Client: A glutamate on a strand of my target, the sulfur reduction protein DsrE from Secundilactobacillus folii, meets both aromatic and charged side chains of my 65-residue minibinder.

The target sequence is MIHRKEVTKLKILFHIDDPAKWTHLQSNITNALAAQPSTAIVVVANGSGIQAYLTAEAKQFMANHQTVEFDSCRNSMKSHHITADQVAGTKIVPVGVLRIAELQSNGFAYIKL

The starting binder is SLSPEAEAFEALLEDYEASVREIRAEGPKSHDKAWLRRLRRRLARYLPDSPRARRVARLIDEILS

Folding the sequences together gives this model.
């Protein structure tokens, strides 16, 4: 009998820097949780990817996935003239790439779509 | 025992604790407080069975007091 992977308490960091990838991101989160519901997921949006949070579709998805953490890069918000209210519900972090590095240092697998 | 959703949330608690401590150390802004209030509400259902959830909730309560 083969044990389930004991190192598979998965921690996944999804990096999105292109809003066109949001639908694929939703599918990947949904599929990952369907396959392994205990998976820890953080999403970090930076660059133009910060715009992905602004649609009604994205806001509904985030409201329906409260076990997932969604992070917003403050510098990218400034560059795209996005206010804190427009990304309410996300964690605003000072520098998105440093957040990504920190998560990887803490054992999150890095996945960019 | 814990539902899969509870296990996913529990798996993030170490990161949440680090995030809350960082916010405390840097001084919370209004958007930090909004995020902390939301996290505090999510923690409520886990408090009976998770010592780490209780610790994180106490840190949040200290910041928001």
């Amino acid at each position: 009998m083969i044990h389930r992977k004991e190192v598979t308490k998965l921690k996944i960091l999804f990096h999105i820097d292109d809003p066109a990838k949001w639908t694929h991101l939703q599918s990947n989160i949904t599929n990952a949780l369907a396959a392994q519901p205990s998976t820890a997921i953080v999403v970090v949006a930076n660059g133009s990817g910060i715009q992905a949070y602004l649609t009604a579709e994205a806001k509904q998805f985030m409201a329906n996935h409260q076990t997932v953490e969604f992070d917003s890069c403050r510098n990218s918000m400034k560059s795209h003239h996005i206010t804190a209210d427009q990304v309410a519900g996300t964690k605003i972090v000072p520098v998105g790439v440093l957040r990504i590095a920190e998560l990887q240092s803490n054992g999150f697998a890095y996945i960019k779509l | 025992s814990l539902s899969p959703e509870a296990e996913a949330f529990e798996a993030l608690l170490e990161d949440y604790e680090a995030s809350v401590r960082e916010i405390r150390a840097e001084g919370p802004k209004s958007h930090d407080k909004a995020w902390l209030r939301r996290l505090r509400r999510r923690l409520a259902r886990y408090l009976p069975d998770s010592p780490r959830a209780r610790r994180v909730a106490r840190l949040i309560d200290e910041i928001l007091s």

Consultant: That is target Glu69, where the binder's first and second helices both make contact. All structures and outcomes here are computed by assessing modelled interfaces, not measured. Each step edits the best binder so far, the reference, and its edits carry forward only if it improves on that design.

Client: Does Leu12 to Phe with Ser30 to Ala enhance predicted affinity?

Consultant: No, it is greatly diminished. Leu12, on the first helix, rests against target Ala40 and Phe108, while Ser30 has no steady partner. The variant has no reliable placement, perhaps because this hydrophobic patch suits leucine's shape.

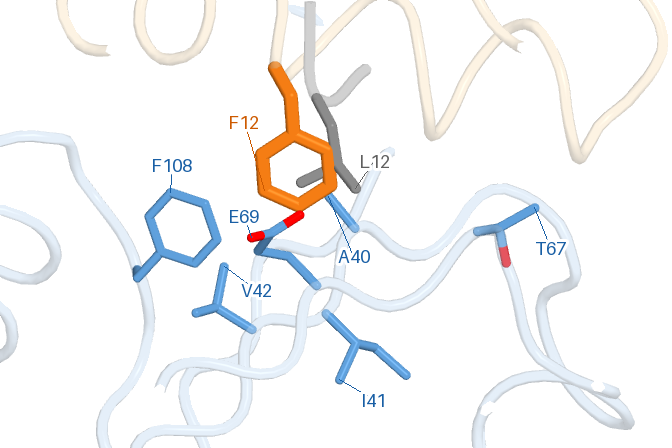
Leu12 to Phe near target Ala40 and Phe108, with the old side chain gray, the new one orange and target residues blue. Throughout, dashed lines are the polar contacts of just the one model drawn; the text counts only contacts that most of the models share.

Client: How does Glu5 to Ser with Asp15 to Tyr fare?

Consultant: It is predicted to fare worse, with an uncertain pose. In the reference's first helix, Glu5 touches target Thr67 and Asp15 forms a salt bridge with target Arg99. Tyrosine cannot supply that negative charge, a plausible cost.

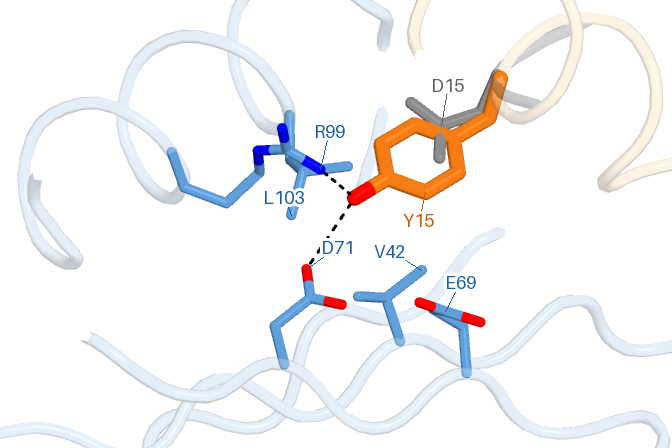
Asp15 to Tyr near target Arg99 and Leu103.

Client: Would Pro4 to Tyr with Asp15 to Arg hurt the modelled grip?

Consultant: Yes, it would weaken predicted binding sharply, and no clear pose emerges. Pro4 lies against target Pro37 in the reference. Arginine in place of Asp15 could repel target Arg99, though either edit may contribute.

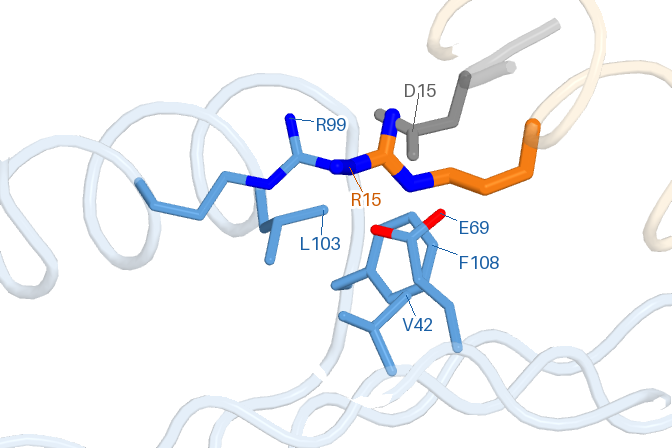
Asp15 to Arg near target Arg99 and Glu69.

Client: Choose a label for Glu5 to Thr with Leu12 to Tyr: beneficial, detrimental or neutral.

Consultant: Strongly detrimental, by prediction. The binder's position is unresolved, but tyrosine would bring bulk and a hydroxyl to the nonpolar patch at target Ala40 and Phe108.

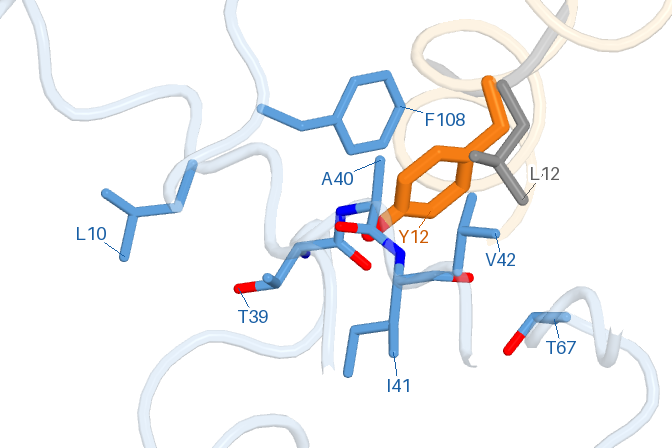
Leu12 to Tyr, overlaid on the reference pose, near target Ala40 and Phe108.

Client: Frankly, are Glu7 to Tyr, Asp15 to Met and His31 to Val bad news?

Consultant: Yes, predicted binding suffers badly, with no dependable pose. In the reference, Glu7 meets target Ser38, and His31, on the second helix, meets target Ile92. Losing Asp15's salt bridge is again a suspect.

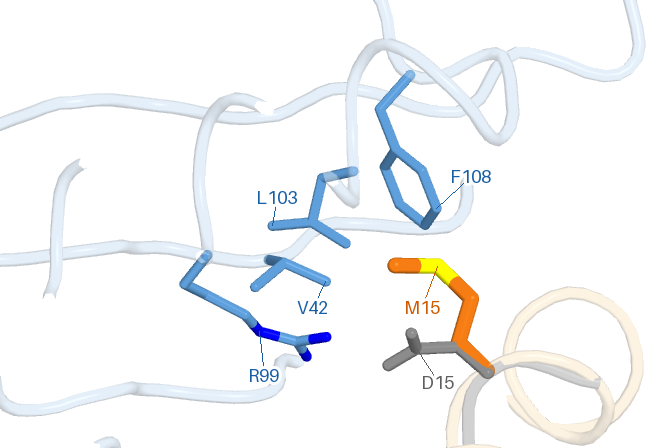
Asp15 to Met, overlaid on the reference pose, near target Arg99.

Client: Does Glu7 to Ile with Ala8 to Lys enhance computed affinity?

Consultant: No, it falls steeply, and the docking is uncertain. Both original residues sit against the target's loop at Ser38, where a long, charged lysine may not fit alanine's space.

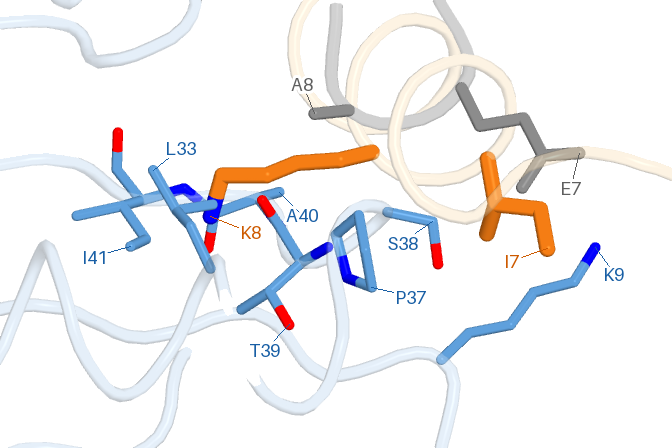
Ala8 to Lys and Glu7 to Ile, overlaid on the reference pose, near target Ser38.

Client: How does Glu5 to Asn with Trp35 to Lys compare?

Consultant: It is predicted to fare far worse, without a settled pose. Trp35, on the second helix, hydrogen-bonds to target Glu69 and lies against it and target Lys91. Lysine probably cannot replace that broad ring.

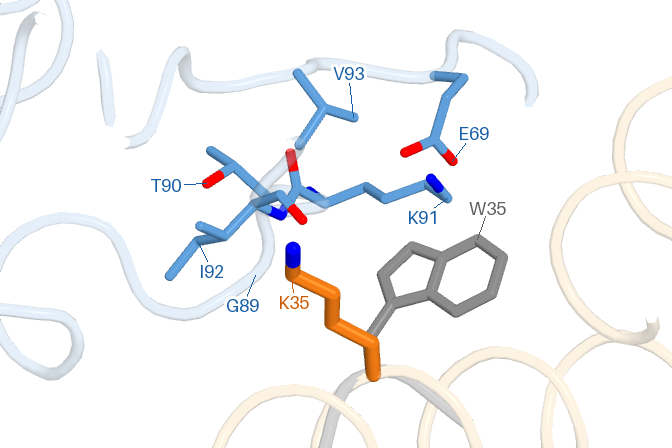
Trp35 to Lys, overlaid on the reference pose, near target Glu69 and Lys91.

Client: Would Leu12 to Gly with Arg45 to Glu hurt the expected grip?

Consultant: Yes, predicted binding weakens greatly and the placement becomes unclear. Arg45 has no steady target contact, so suspicion falls on glycine, which removes Leu12's hydrophobic side chain and can loosen a helix.

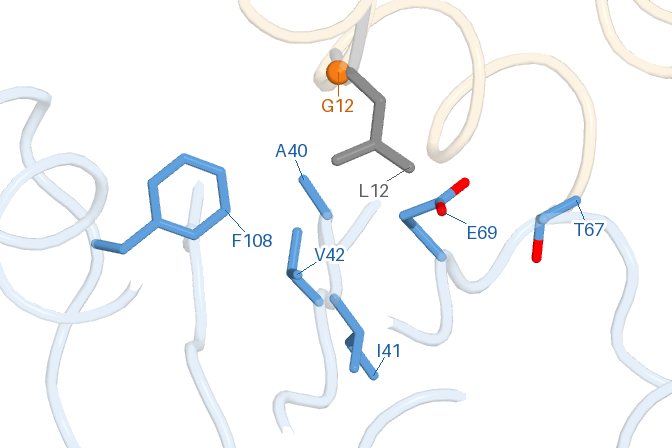
Leu12 to Gly, overlaid on the reference pose, near target Ala40 and Phe108.

Client: Which label fits Ala8 to Met with Arg42 to Leu?

Consultant: Detrimental, as predicted, with no trustworthy pose. Arg42, on the second helix, forms a salt bridge with target Glu69 and a hydrogen bond to target Gln66's backbone. Leucine's side chain can make neither, and methionine may crowd target Ser38.

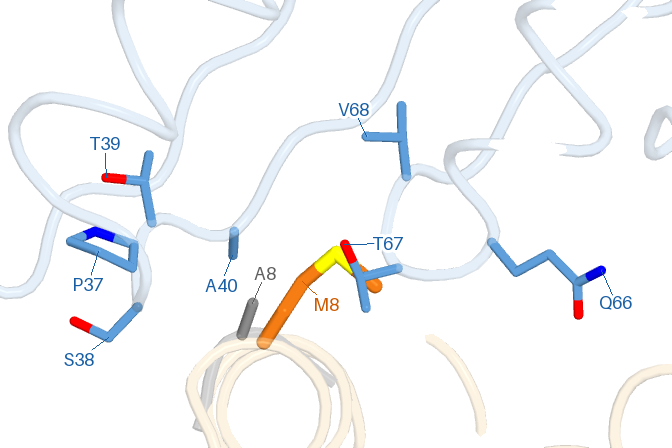
Ala8 to Met, overlaid on the reference pose, near target Ser38.

Client: Are Asp32 to Asn, Arg38 to Asp and Arg42 to Ala bad news?

Consultant: Yes, modelled binding suffers heavily and the pose is undetermined. Asp32 has no steady partner, while Arg38 touches target Gly89. Stripping positive charge from the second helix probably suits target Glu69 poorly.

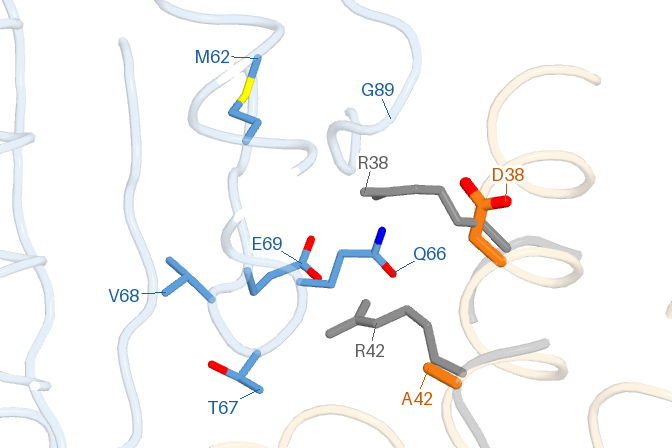
Arg38 to Asp and Arg42 to Ala, overlaid on the reference pose, near target Glu69 and Gly89.

Client: Does Glu7 to Tyr with Leu12 to Lys enhance predicted affinity?

Consultant: No, it is much diminished, with no convincing pose. Lysine would put a charge where Leu12 covers target Ala40 and Phe108, which is likely costly.

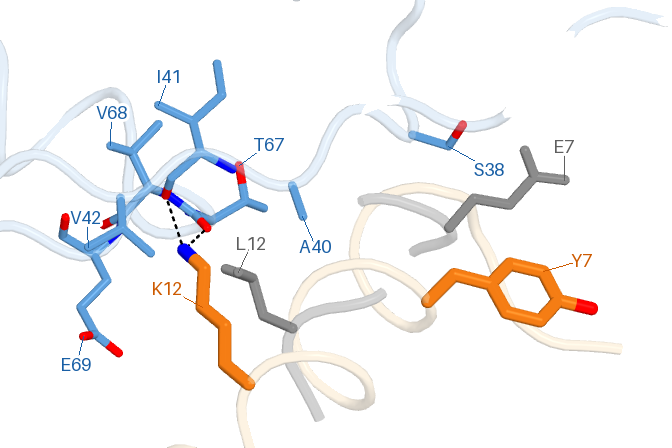
Leu12 to Lys and Glu7 to Tyr near target Ala40 and Ser38.

Client: How does Ala8 to Leu with Ser19 to Asp fare?

Consultant: Far worse in the prediction, with placement in doubt. Ser19, on the first helix, touches target Lys91, so aspartate might seem attractive. Any benefit could be masked by leucine crowding target Ser38.

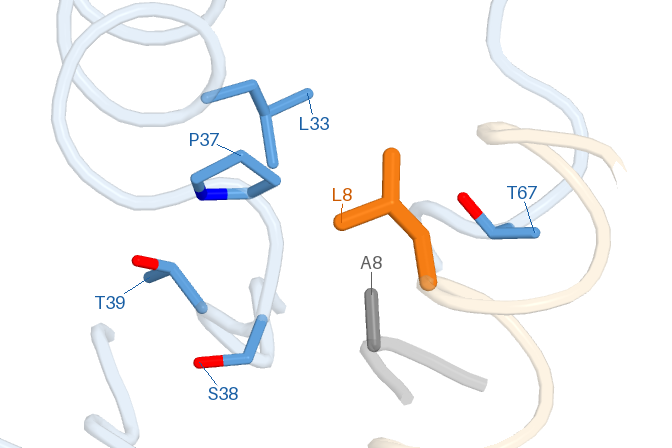
Ala8 to Leu near target Pro37 and Ser38.

Client: Would Glu5 to Val with Ser19 to Thr hurt the computed grip?

Consultant: Yes, it is expected to weaken severely. The old contacts are with target Thr67 and Lys91, and no firm new pose explains the loss. Both replacements branch near the backbone, which may strain the first helix.

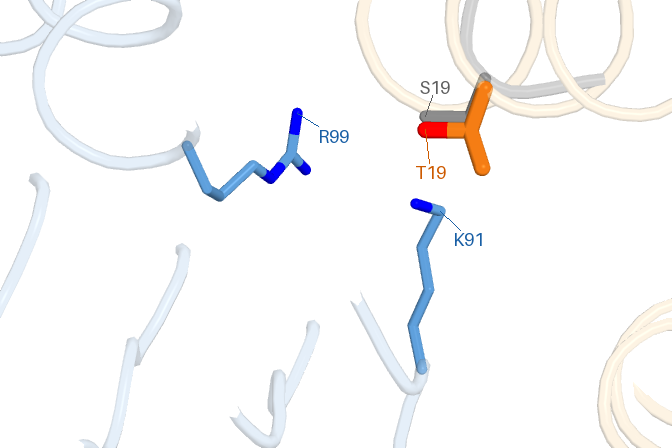
Ser19 to Thr, overlaid on the reference pose, near target Lys91.

Client: How would you label Leu12 to Met, His31 to Ile and Trp35 to Gln?

Consultant: Strongly detrimental to predicted binding, with no secure pose. These edits change the partners of target Phe108, Ile92 and Glu69 at once, so the blame cannot be divided.

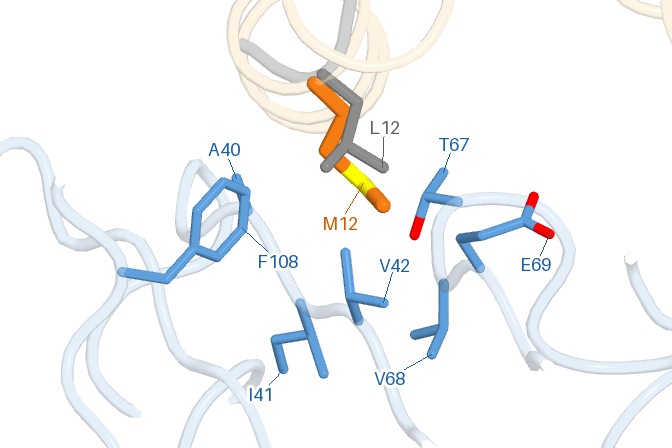
Leu12 to Met, overlaid on the reference pose, near target Ala40 and Phe108.

Client: Are Pro4 to Met, Tyr16 to Phe and Glu22 to Tyr bad news?

Consultant: No, good news: predicted binding rises, and this becomes the reference. Met4 keeps the contact with target Pro37. Phe16, on the first helix, still leans on target Glu69 but loses tyrosine's hydrogen bond. Tyr22 has no steady partner, yet replacing Glu22 may relieve repulsion from target Glu102. Binder Ser19 also gains a hydrogen bond to target Lys91. No single edit can take the credit.

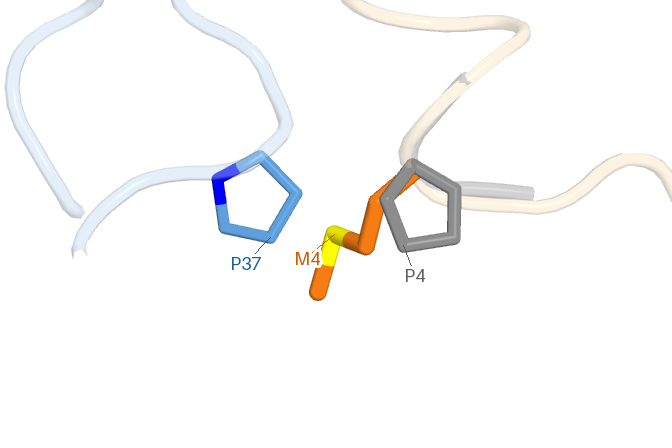
Pro4 to Met beside target Pro37.

Client: Do Glu5 to Met, Phe16 to Met and Arg38 to Lys enhance predicted affinity?

Consultant: No, it drops sharply, leaving the pose unclear. In this reference Glu5 only grazes target Thr67, and Arg38 meets target Gly89. Losing the ring against target Glu69 is one possible cause.

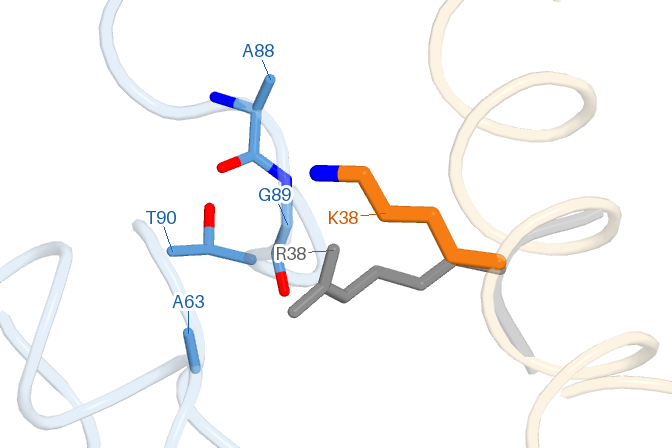
Arg38 to Lys, overlaid on the reference pose, near target Gly89.

Client: How does Phe16 to Tyr with Arg52 to Glu fare?

Consultant: It is predicted to fare far better and becomes the reference. The restored hydroxyl hydrogen-bonds to target Glu69 while the ring stays against it. Binder Arg42 gains packing against target Gln66, as does binder Tyr46 against target Thr67. Position 52, on the third helix, has no steady target contact either way. The hydrogen bond is an appealing explanation, but this step does not isolate it.

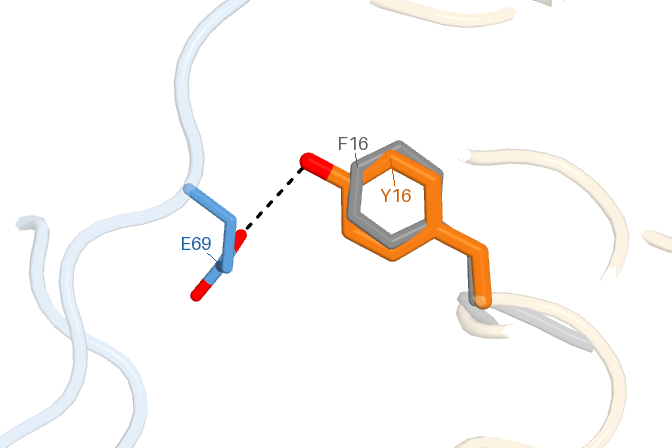
Phe16 to Tyr beside target Glu69.

Client: Would Glu5 to Asn, Ala8 to Gly and Leu12 to Ile hurt the modelled grip?

Consultant: Yes, predicted binding weakens greatly. Asn5 and Gly8 only brush target Thr67 and Ser38 and nearby residues, and Ile12 keeps target Ala40 but loses Phe108. Binder Ala11 and Arg42 also lose their packing against target Ala40 and Gln66, suggesting a generally looser fit.

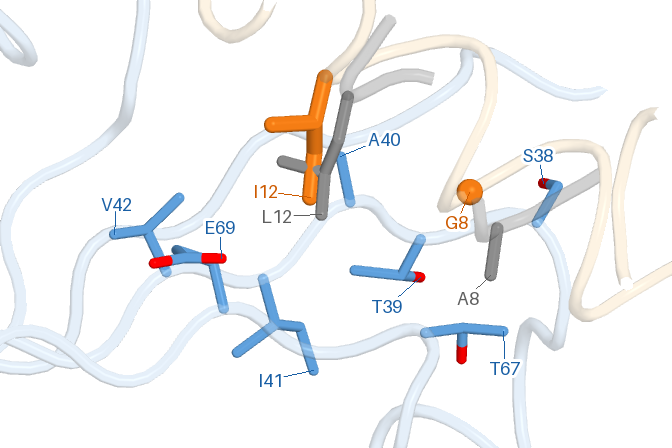
Leu12 to Ile and Ala8 to Gly near target Ser38 and Ala40.

Client: Are Met4 to Leu, Phe9 to Val and Ser19 to Tyr bad news?

Consultant: Yes, predicted binding suffers greatly, with no reliable pose. In the reference, Met4 meets target Pro37 and Phe9 meets target Thr67. Valine may fall short, and tyrosine may be too long to keep serine's hydrogen bond to target Lys91.

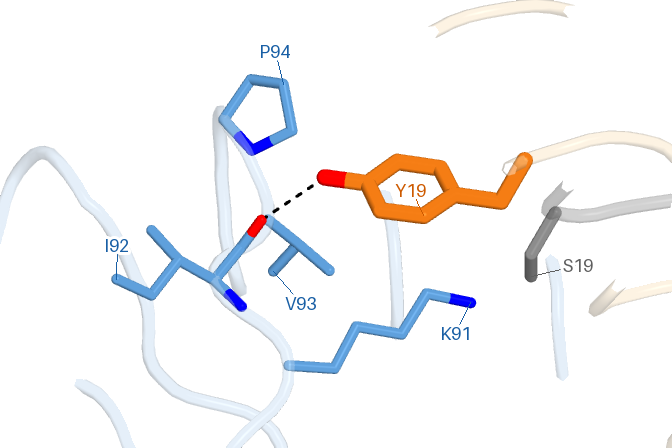
Ser19 to Tyr near target Lys91 and Ile92.

Client: Which design comes out best overall?

Consultant: The one carrying Pro4 to Met, Glu22 to Tyr and Arg52 to Glu, with Tyr16 restored. It is predicted to be far better than the start, and its interface is modelled with confidence.

Its sequence is SLSMEAEAFEALLEDYEASVRYIRAEGPKSHDKAWLRRLRRRLARYLPDSPEARRVARLIDEILS

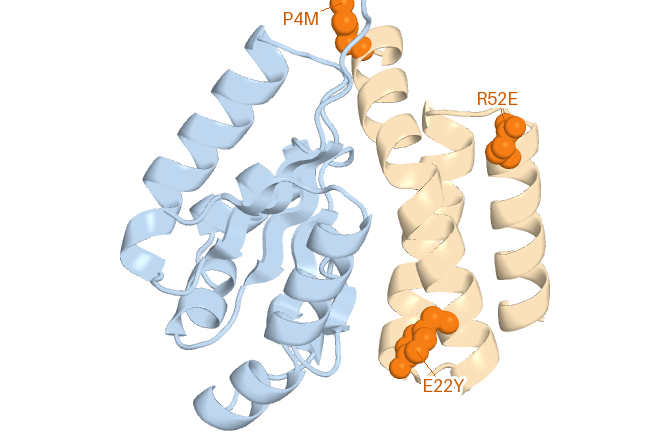
The final complex, with the target pale blue, the binder pale orange and side chains that differ from the start as orange spheres.

Client: What does this target want from a binder?

Consultant: The predictions favor surrounding target Glu69 with hydrogen-bonding rings and a positive charge: binder Tyr16, Trp35 and Arg42. Along the first helix, they favor a small Ala8 against target Ser38, Leu12 across target Ala40 and Phe108, an acidic Asp15 facing target Arg99, and a small polar Ser19 at target Lys91. Binder Met4 covers target Pro37, His31 meets target Ile92, and binder Glu5, Phe9 and Tyr46 gather around target Thr67.

Because every step combines edits, these preferences are inferences. The predictions argue against reshaping Leu12, enlarging or removing Ala8's side chain, breaking the salt bridges, or giving up the rings at target Glu69. They also hint that an acidic side chain near target Glu102 is best avoided.